Edits to a nanobody modelled against a DUF6538 domain-containing protein

The target was a DUF6538 domain-containing protein from Pseudomonadota, possibly a single domain of it: MPKYLCREGSRFLFRRRVPDLLQDRLGCREIYRSLKTTVPKVARQRAAALFLASERVFAMAEVTELTDDDIRAAARHWLAQERWQET

Starting nanobody, numbered sequentially along the chain: DVQLVESGGGLVQPGGSLRLSCAYSGSIDGLEEVDWYRQAPGKERELVAGIRIGKGGAADSTNYADSVKGRFTISRDSAKNTVYLQMNSLKPEDTAVYYCNADILRGLIERGYWGQGTQVTVSS

Predicted structure:
Amino acid sequence: MPKYLCREGSRFLFRRRVPDLLQDRLGCREIYRSLKTTVPKVARQRAAALFLASERVFAMAEVTELTDDDIRAAARHWLAQERWQET
Amino acid sequence: DVQLVESGGGLVQPGGSLRLSCAYSGSIDGLEEVDWYRQAPGKERELVAGIRIGKGGAADSTNYADSVKGRFTISRDSAKNTVYLQMNSLKPEDTAVYYCNADILRGLIERGYWGQGTQVTVSS
């Protein structure tokens, strides 16, 4: 399993440390999100998508012209999309 | 500190209806979503329905497992801090312990809180 993919019981989670220099801007030390699945294949797919989304978040957090509120709102938006199941 | 209290479970005949309630309280700033899961004996806990709370005047969003779509309806009463699961046309395969789960997002850290569950039994 990738380092950022964690299992707690039957549920899968995404966990990734926020780089030290960005923790104040993002207001947290880690990203920690349920992948909303018990299926390993779905978990791996969602975790990979969240990893890429977190890379975008970290790059955005380096932009000094954005406010902390704008950065945090955008981060929540980009990371939330990977959790909803279609039926 | 988030407390979730489920109620409304019981014994019902096939074709019957029940309404489950999940009252949530405590430190609920950052509440993103309330879901219903169920776990039948010998099976994994499964997502049944979820309601994502709309922000800034947006409407709530709902989602359902295929097995309950058209029979179950999730809703929220924000004034009462309560989420409901209306279960119609119940079948024996709906027999399970039903759990409420609240997802609180603070920054980028999501914490999930579970209720103790309420038993639903569909039997003749």

All structures and binding changes were computed, not measured, and reflect how a predictive model rated each variant's interface.

(1) The edit p.Asp103Tyr, in CDR3, was a predicted loss for binding relative to the starting design, which remained the parent. Binder Asp103 had formed a salt bridge with target Lys36, whereas the mutant could not be placed reliably on the target. Tyrosine is bulky and neutral, so the missing charge pair was a plausible cause.

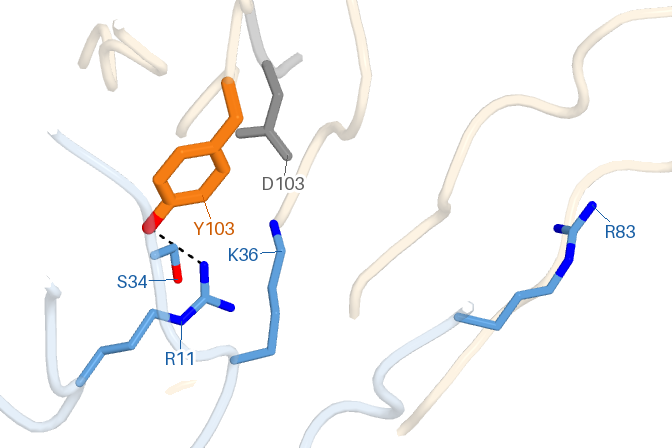
Binder p.Asp103Tyr with target Arg11, Ser34, Lys36 and Arg83, showing the old side chain in gray, the new one in orange and target residues in blue. Throughout, dashed lines are the polar contacts of just the one model drawn; the text counts only contacts that most of the models share.

(2) The pair p.Ile51Leu + p.Glu110Tyr was likely a major setback, by prediction, and was not kept. Binder Ile51, in CDR2, had no lasting contact with the target. Binder Glu110, in CDR3, had formed salt bridges with target Arg33 and Arg83 and a backbone-to-backbone hydrogen bond with target Tyr32. The mutant's position on the target was uncertain. Removing an acid from beside these arginines was the more obvious explanation, but neither edit was tested alone.

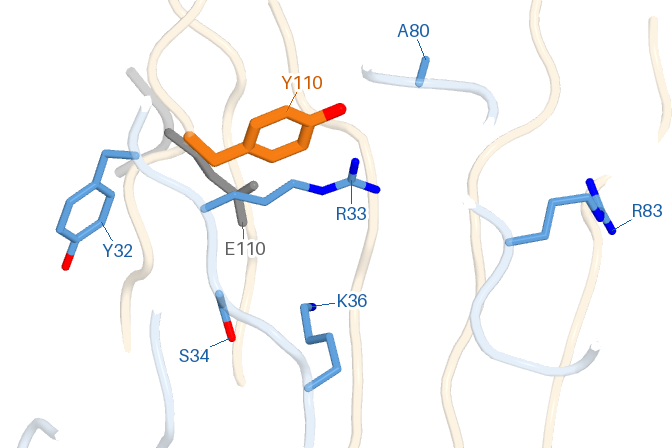
Binder p.Glu110Tyr with target Tyr32, Arg33, Ser34, Lys36, Ala80 and Arg83.

(3) When edited by p.Ile28Thr, the binder was expected to bind about as strongly as the parent, which was retained. Neither isoleucine nor the smaller, more polar threonine engaged the target consistently from this CDR1 position.

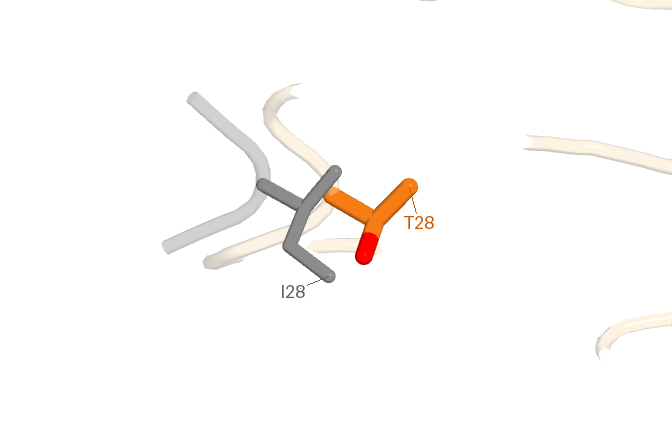
Binder p.Ile28Thr, with no target residue near enough to draw.

(4) The computed outcome of p.Asp29Ser was no real change in binding, and the parent stood. This CDR1 residue had no persistent target contact before or after, which suggested that its negative charge mattered little here.

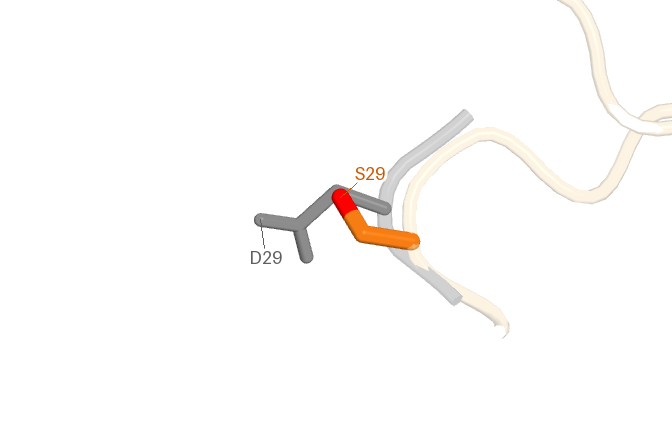
Binder p.Asp29Ser, with no target residue within drawing range.

(5) The p.Leu105Gln variant was predicted to bind the target worse and was discarded. Binder Leu105, in CDR3, had rested against target Arg33 and Arg76; with glutamine, no dependable binding arrangement emerged. Arginine has a hydrocarbon stem beneath its charged tip, and leucine probably suited that surface better than a polar amide did.

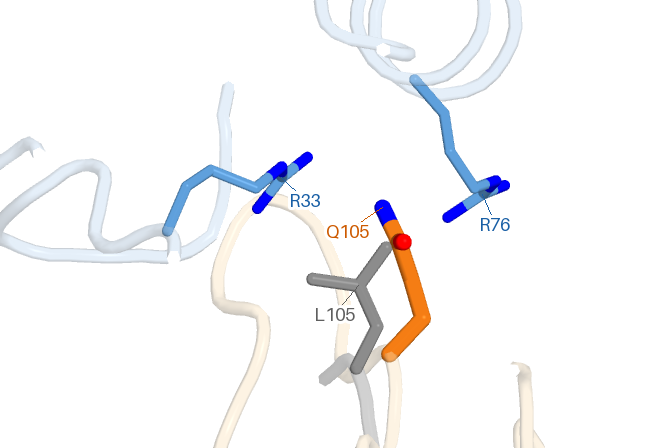
Binder p.Leu105Gln with target Arg33 and Arg76.

(6) The edit p.Leu108Ile seemed to diminish modelled affinity and was not adopted. Binder Leu108, in CDR3, had nestled among target Cys28, Ile31, Ala75, Arg76 and Leu79, between a strand and a helix, while its backbone hydrogen-bonded to that of target Tyr32. The mutant gave no trustworthy pose. Isoleucine is similarly hydrophobic but branches closer to the backbone, so the site appeared sensitive to shape.

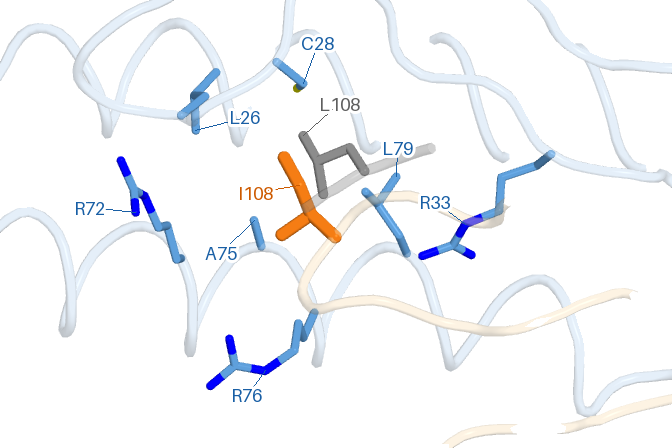
Binder p.Leu108Ile with target Leu26, Cys28, Arg33, Arg72, Ala75, Arg76 and Leu79.

(7) The edit p.Ile109Pro was a large predicted loss for binding, leaving the parent unchanged. Binder Ile109 had lain against target Glu30 and Tyr32, and the mutant could not be positioned with confidence. Proline restricts the backbone and lacks an amide hydrogen. It may have distorted the CDR3 segment in which binder Leu108 and Glu110 paired with the target strand.

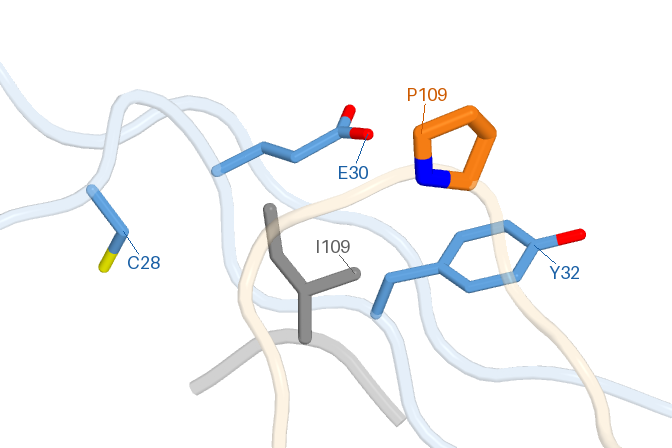
Binder p.Ile109Pro, laid onto the earlier design's pose, with target Cys28, Glu30 and Tyr32.

(8) The pair p.Glu33Met + p.Ile109Tyr was a likely setback in the prediction and was dropped. Binder Glu33, in CDR1, had formed salt bridges with target Lys36 and Arg83, which neutral methionine cannot make. Tyrosine meanwhile put a large ring where binder Ile109 had met target Glu30 and Tyr32. No reliable complex was obtained, and either edit could have been responsible.

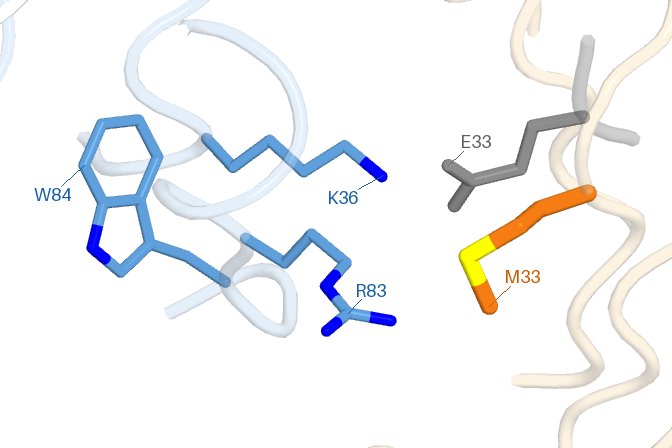
Binder p.Glu33Met with target Lys36, Arg83 and Trp84.

(9) With p.Arg52Leu + p.Ile109Val, the binder was expected to bind much more strongly, and this mutant became the parent. Binder Arg52, in CDR2, had placed a positive charge near target Arg83; leucine instead lay against His77 and Ala80 of the target helix. Binder Val109 preserved the contacts with target Glu30 and Tyr32.

The pose shifted, bringing binder Glu32 against target Arg76 and binder Tyr37 against target Lys36. Binder Asp66 came near the like-charged target Glu86, and binder Trp114 left target Arg11. Exchanging repulsion for nonpolar packing at binder position 52 was a plausible source of the gain, although the edits were not separated.

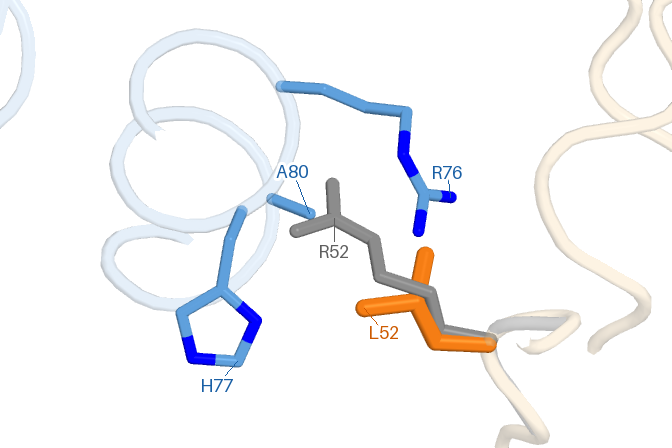
Binder p.Arg52Leu, with the old binder laid onto the new pose, beside target Arg76, His77 and Ala80.

(10) The predicted outcome of p.Gly50Ala was a large loss of binding, and the edit was rejected. Binder Gly50, in CDR2, had only grazed target Trp84, whereas alanine pressed against it. The hydrogen bond from binder Glu33 to that tryptophan disappeared, as did the contact of binder Leu47 with target Lys36. New contacts, including binder Arg45 with target Thr38, did not compensate. Even a methyl group may have crowded the target's indole ring.

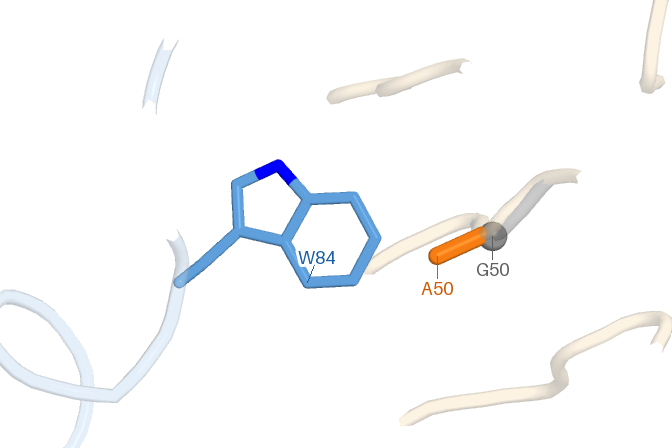
Binder p.Gly50Ala, with the old binder laid onto the new pose, beside target Trp84.

(11) The p.Asp35Glu variant was computed to bind far worse and was set aside. Binder Asp35, in CDR1, had formed a salt bridge with target Lys36, but the longer glutamate sat near the negatively charged target Glu86 in a shifted pose. Binder Glu33 lost its bonds to target Arg83 and Trp84, and binder Glu32 moved from target Arg76 to Arg83. Keeping the charge was apparently insufficient without the right side-chain length.

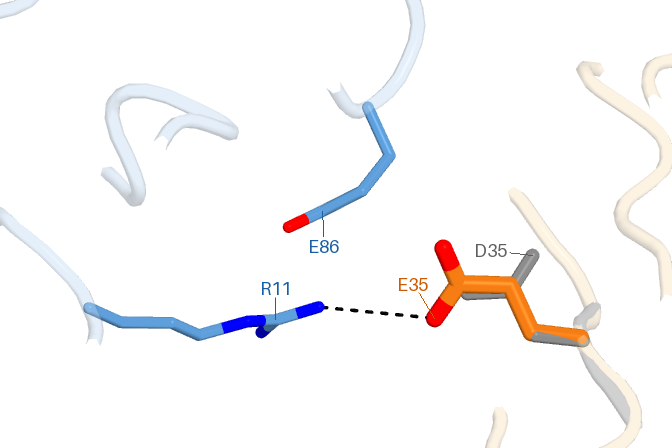
Binder p.Asp35Glu, with the old binder laid onto the new pose, beside target Arg11 and Glu86.

(12) The edit p.Ala58Tyr seemed to enhance predicted affinity and was carried forward into the new parent. Neither residue at this CDR2 position touched the target consistently, and elsewhere binder Asp66 ceased to rest against target Glu86. These contacts did not clearly explain the gain.

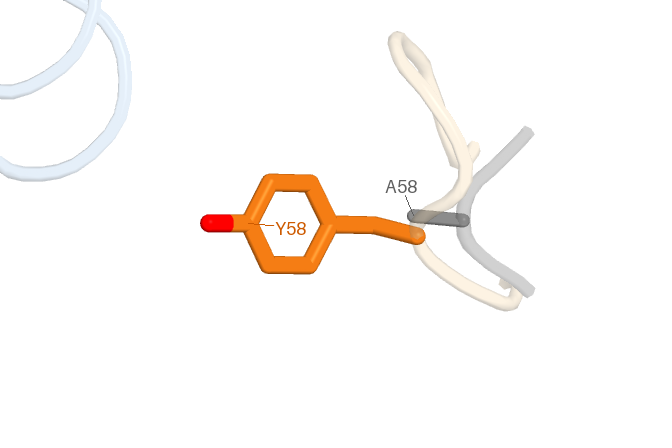
Binder p.Ala58Tyr, with no target residue close enough to show.

(13) The edit p.Leu52Gly was a large loss for modelled binding, so leucine was retained. Glycine gave up the packing against target His77 and Ala80, and the pose shifted. Binder Ile53 lost its backbone hydrogen bond to target Arg76, and binder Glu44 its hydrogen bond to target Thr38, while binder Asn101 and Asp103 engaged target Arg11. Since glycine is also uncharged, leucine probably contributed useful packing beyond avoiding the earlier arginine's repulsion.

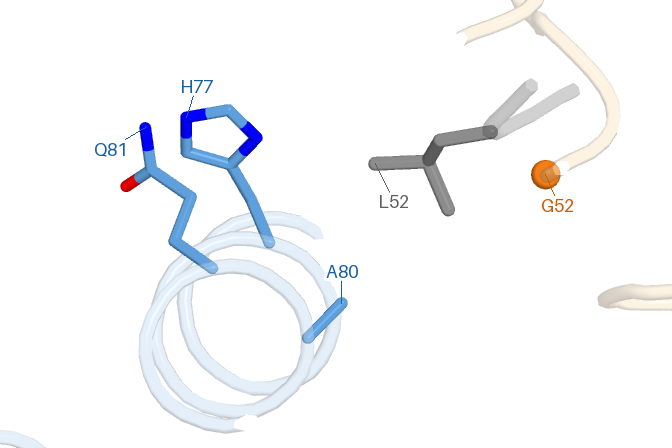
Binder p.Leu52Gly with target His77, Ala80 and Gln81.

(14) The edit p.Gly107Asn was predicted to be a setback and was not kept. Binder Gly107, in CDR3, had lightly brushed target Gly27 and Cys28. Asparagine lay against both and hydrogen-bonded to the backbone of target Gly27. The added contacts did not account for the decline, though the binder loop may have relied on glycine's conformational freedom.

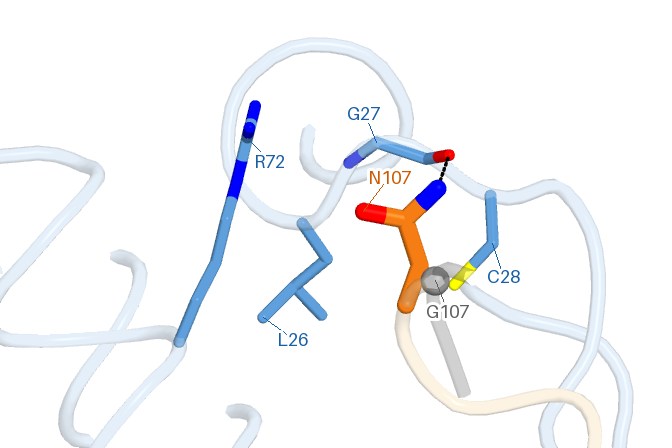
Binder p.Gly107Asn with target Leu26, Gly27, Cys28 and Arg72.

(15) Edited by p.Asp103Phe, the binder was expected to bind far less strongly, and the parent was retained. Binder Asp103 by then formed salt bridges with target Lys36 and Arg83, whereas phenylalanine merely rested against target Ser34. As with tyrosine earlier, an aromatic ring seemed a poor substitute for an acid facing this basic patch.

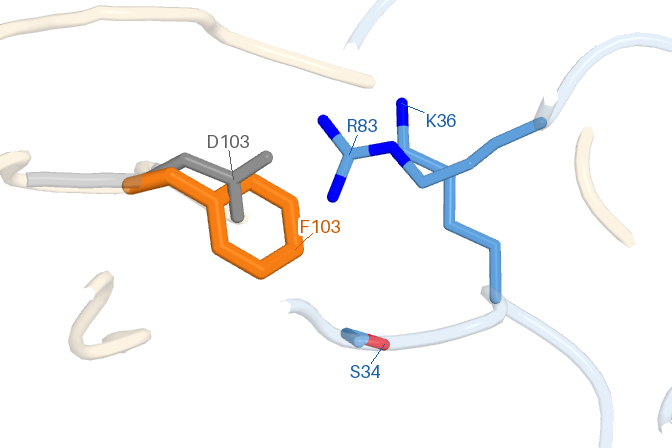
Binder p.Asp103Phe with target Ser34, Lys36 and Arg83.

(16) The computed outcome of p.Glu32Asp was a gain in binding, and the mutant became the parent. Binder Glu32, in CDR1, had simply lain against target Arg76. Aspartate kept that contact and added a salt bridge and a backbone hydrogen bond to the same arginine, which binder Leu52 now also touched. The shorter side chain probably positioned the carboxylate better.

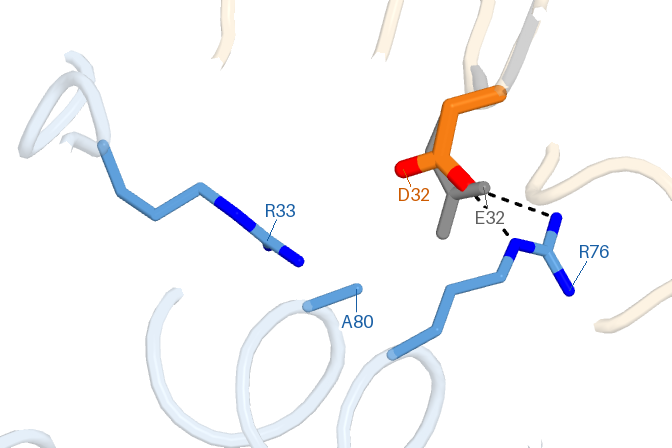
Binder p.Glu32Asp with target Arg33, Arg76 and Ala80.

(17) The p.Asp32Thr + p.Asp103Gly variant was predicted to bind much worse and was rejected. It removed the binder acid paired with target Arg76 and the one paired with target Lys36 and Arg83, and its placement on the target was unresolved. Lost charge pairing fitted the earlier results at both positions, but the individual effects could not be distinguished.

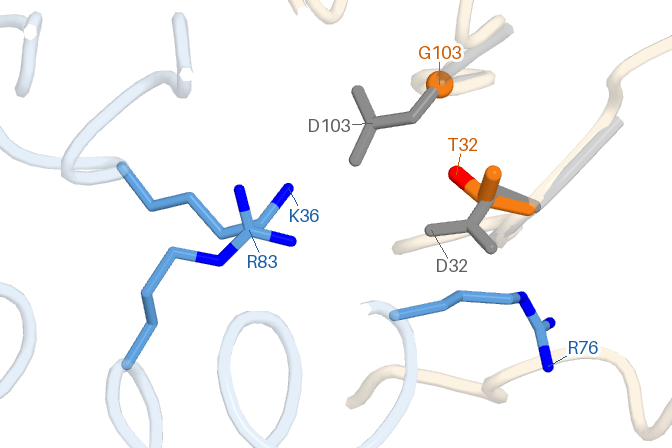
Binder p.Asp32Thr + p.Asp103Gly, laid onto the earlier design's pose, with target Lys36, Arg76 and Arg83.

The best design was mutant 16, carrying p.Glu32Asp + p.Arg52Leu + p.Ala58Tyr + p.Ile109Val. It was predicted to bind far better than the starting design, with a confidently modelled interface. In this complex, binder Tyr58 lay against target Ala73, Ala74 and His77, contacts not evident when it was introduced.

Final sequence: DVQLVESGGGLVQPGGSLRLSCAYSGSIDGLDEVDWYRQAPGKERELVAGILIGKGGYADSTNYADSVKGRFTISRDSAKNTVYLQMNSLKPEDTAVYYCNADILRGLVERGYWGQGTQVTVSS

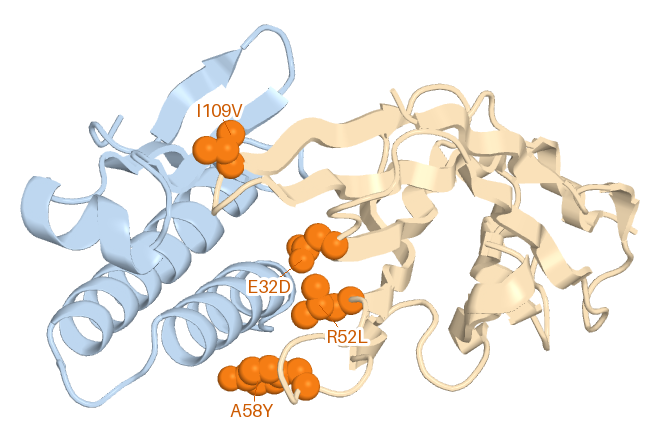
The whole final complex, with the target in pale blue, the binder in pale orange and side chains differing from the start as orange spheres.

Overall, the predictions favored binder acids facing the target's basic residues: Asp32 at target Arg76, Asp35 at target Lys36, Asp103 at target Lys36 and Arg83, and Glu33 and Glu110 at target Arg83. Aspartate outperformed glutamate at binder positions 32 and 35, while the glutamates at 33 and 110 were changed only alongside other edits. The predictions also favored leucine at binder position 52 against the target helix, at 105 against target Arg33 and Arg76, and at 108 between strand and helix. Tyrosine suited binder position 58, and valine or isoleucine was compatible with 109, where CDR3 ran along the target strand.

The predictions disfavored neutralizing the interface acids, putting proline in that CDR3 segment, substituting isoleucine for binder Leu108, or enlarging binder Gly50 and Gly107, even when contacts were added. Positive charge near target Arg83 also appeared best avoided.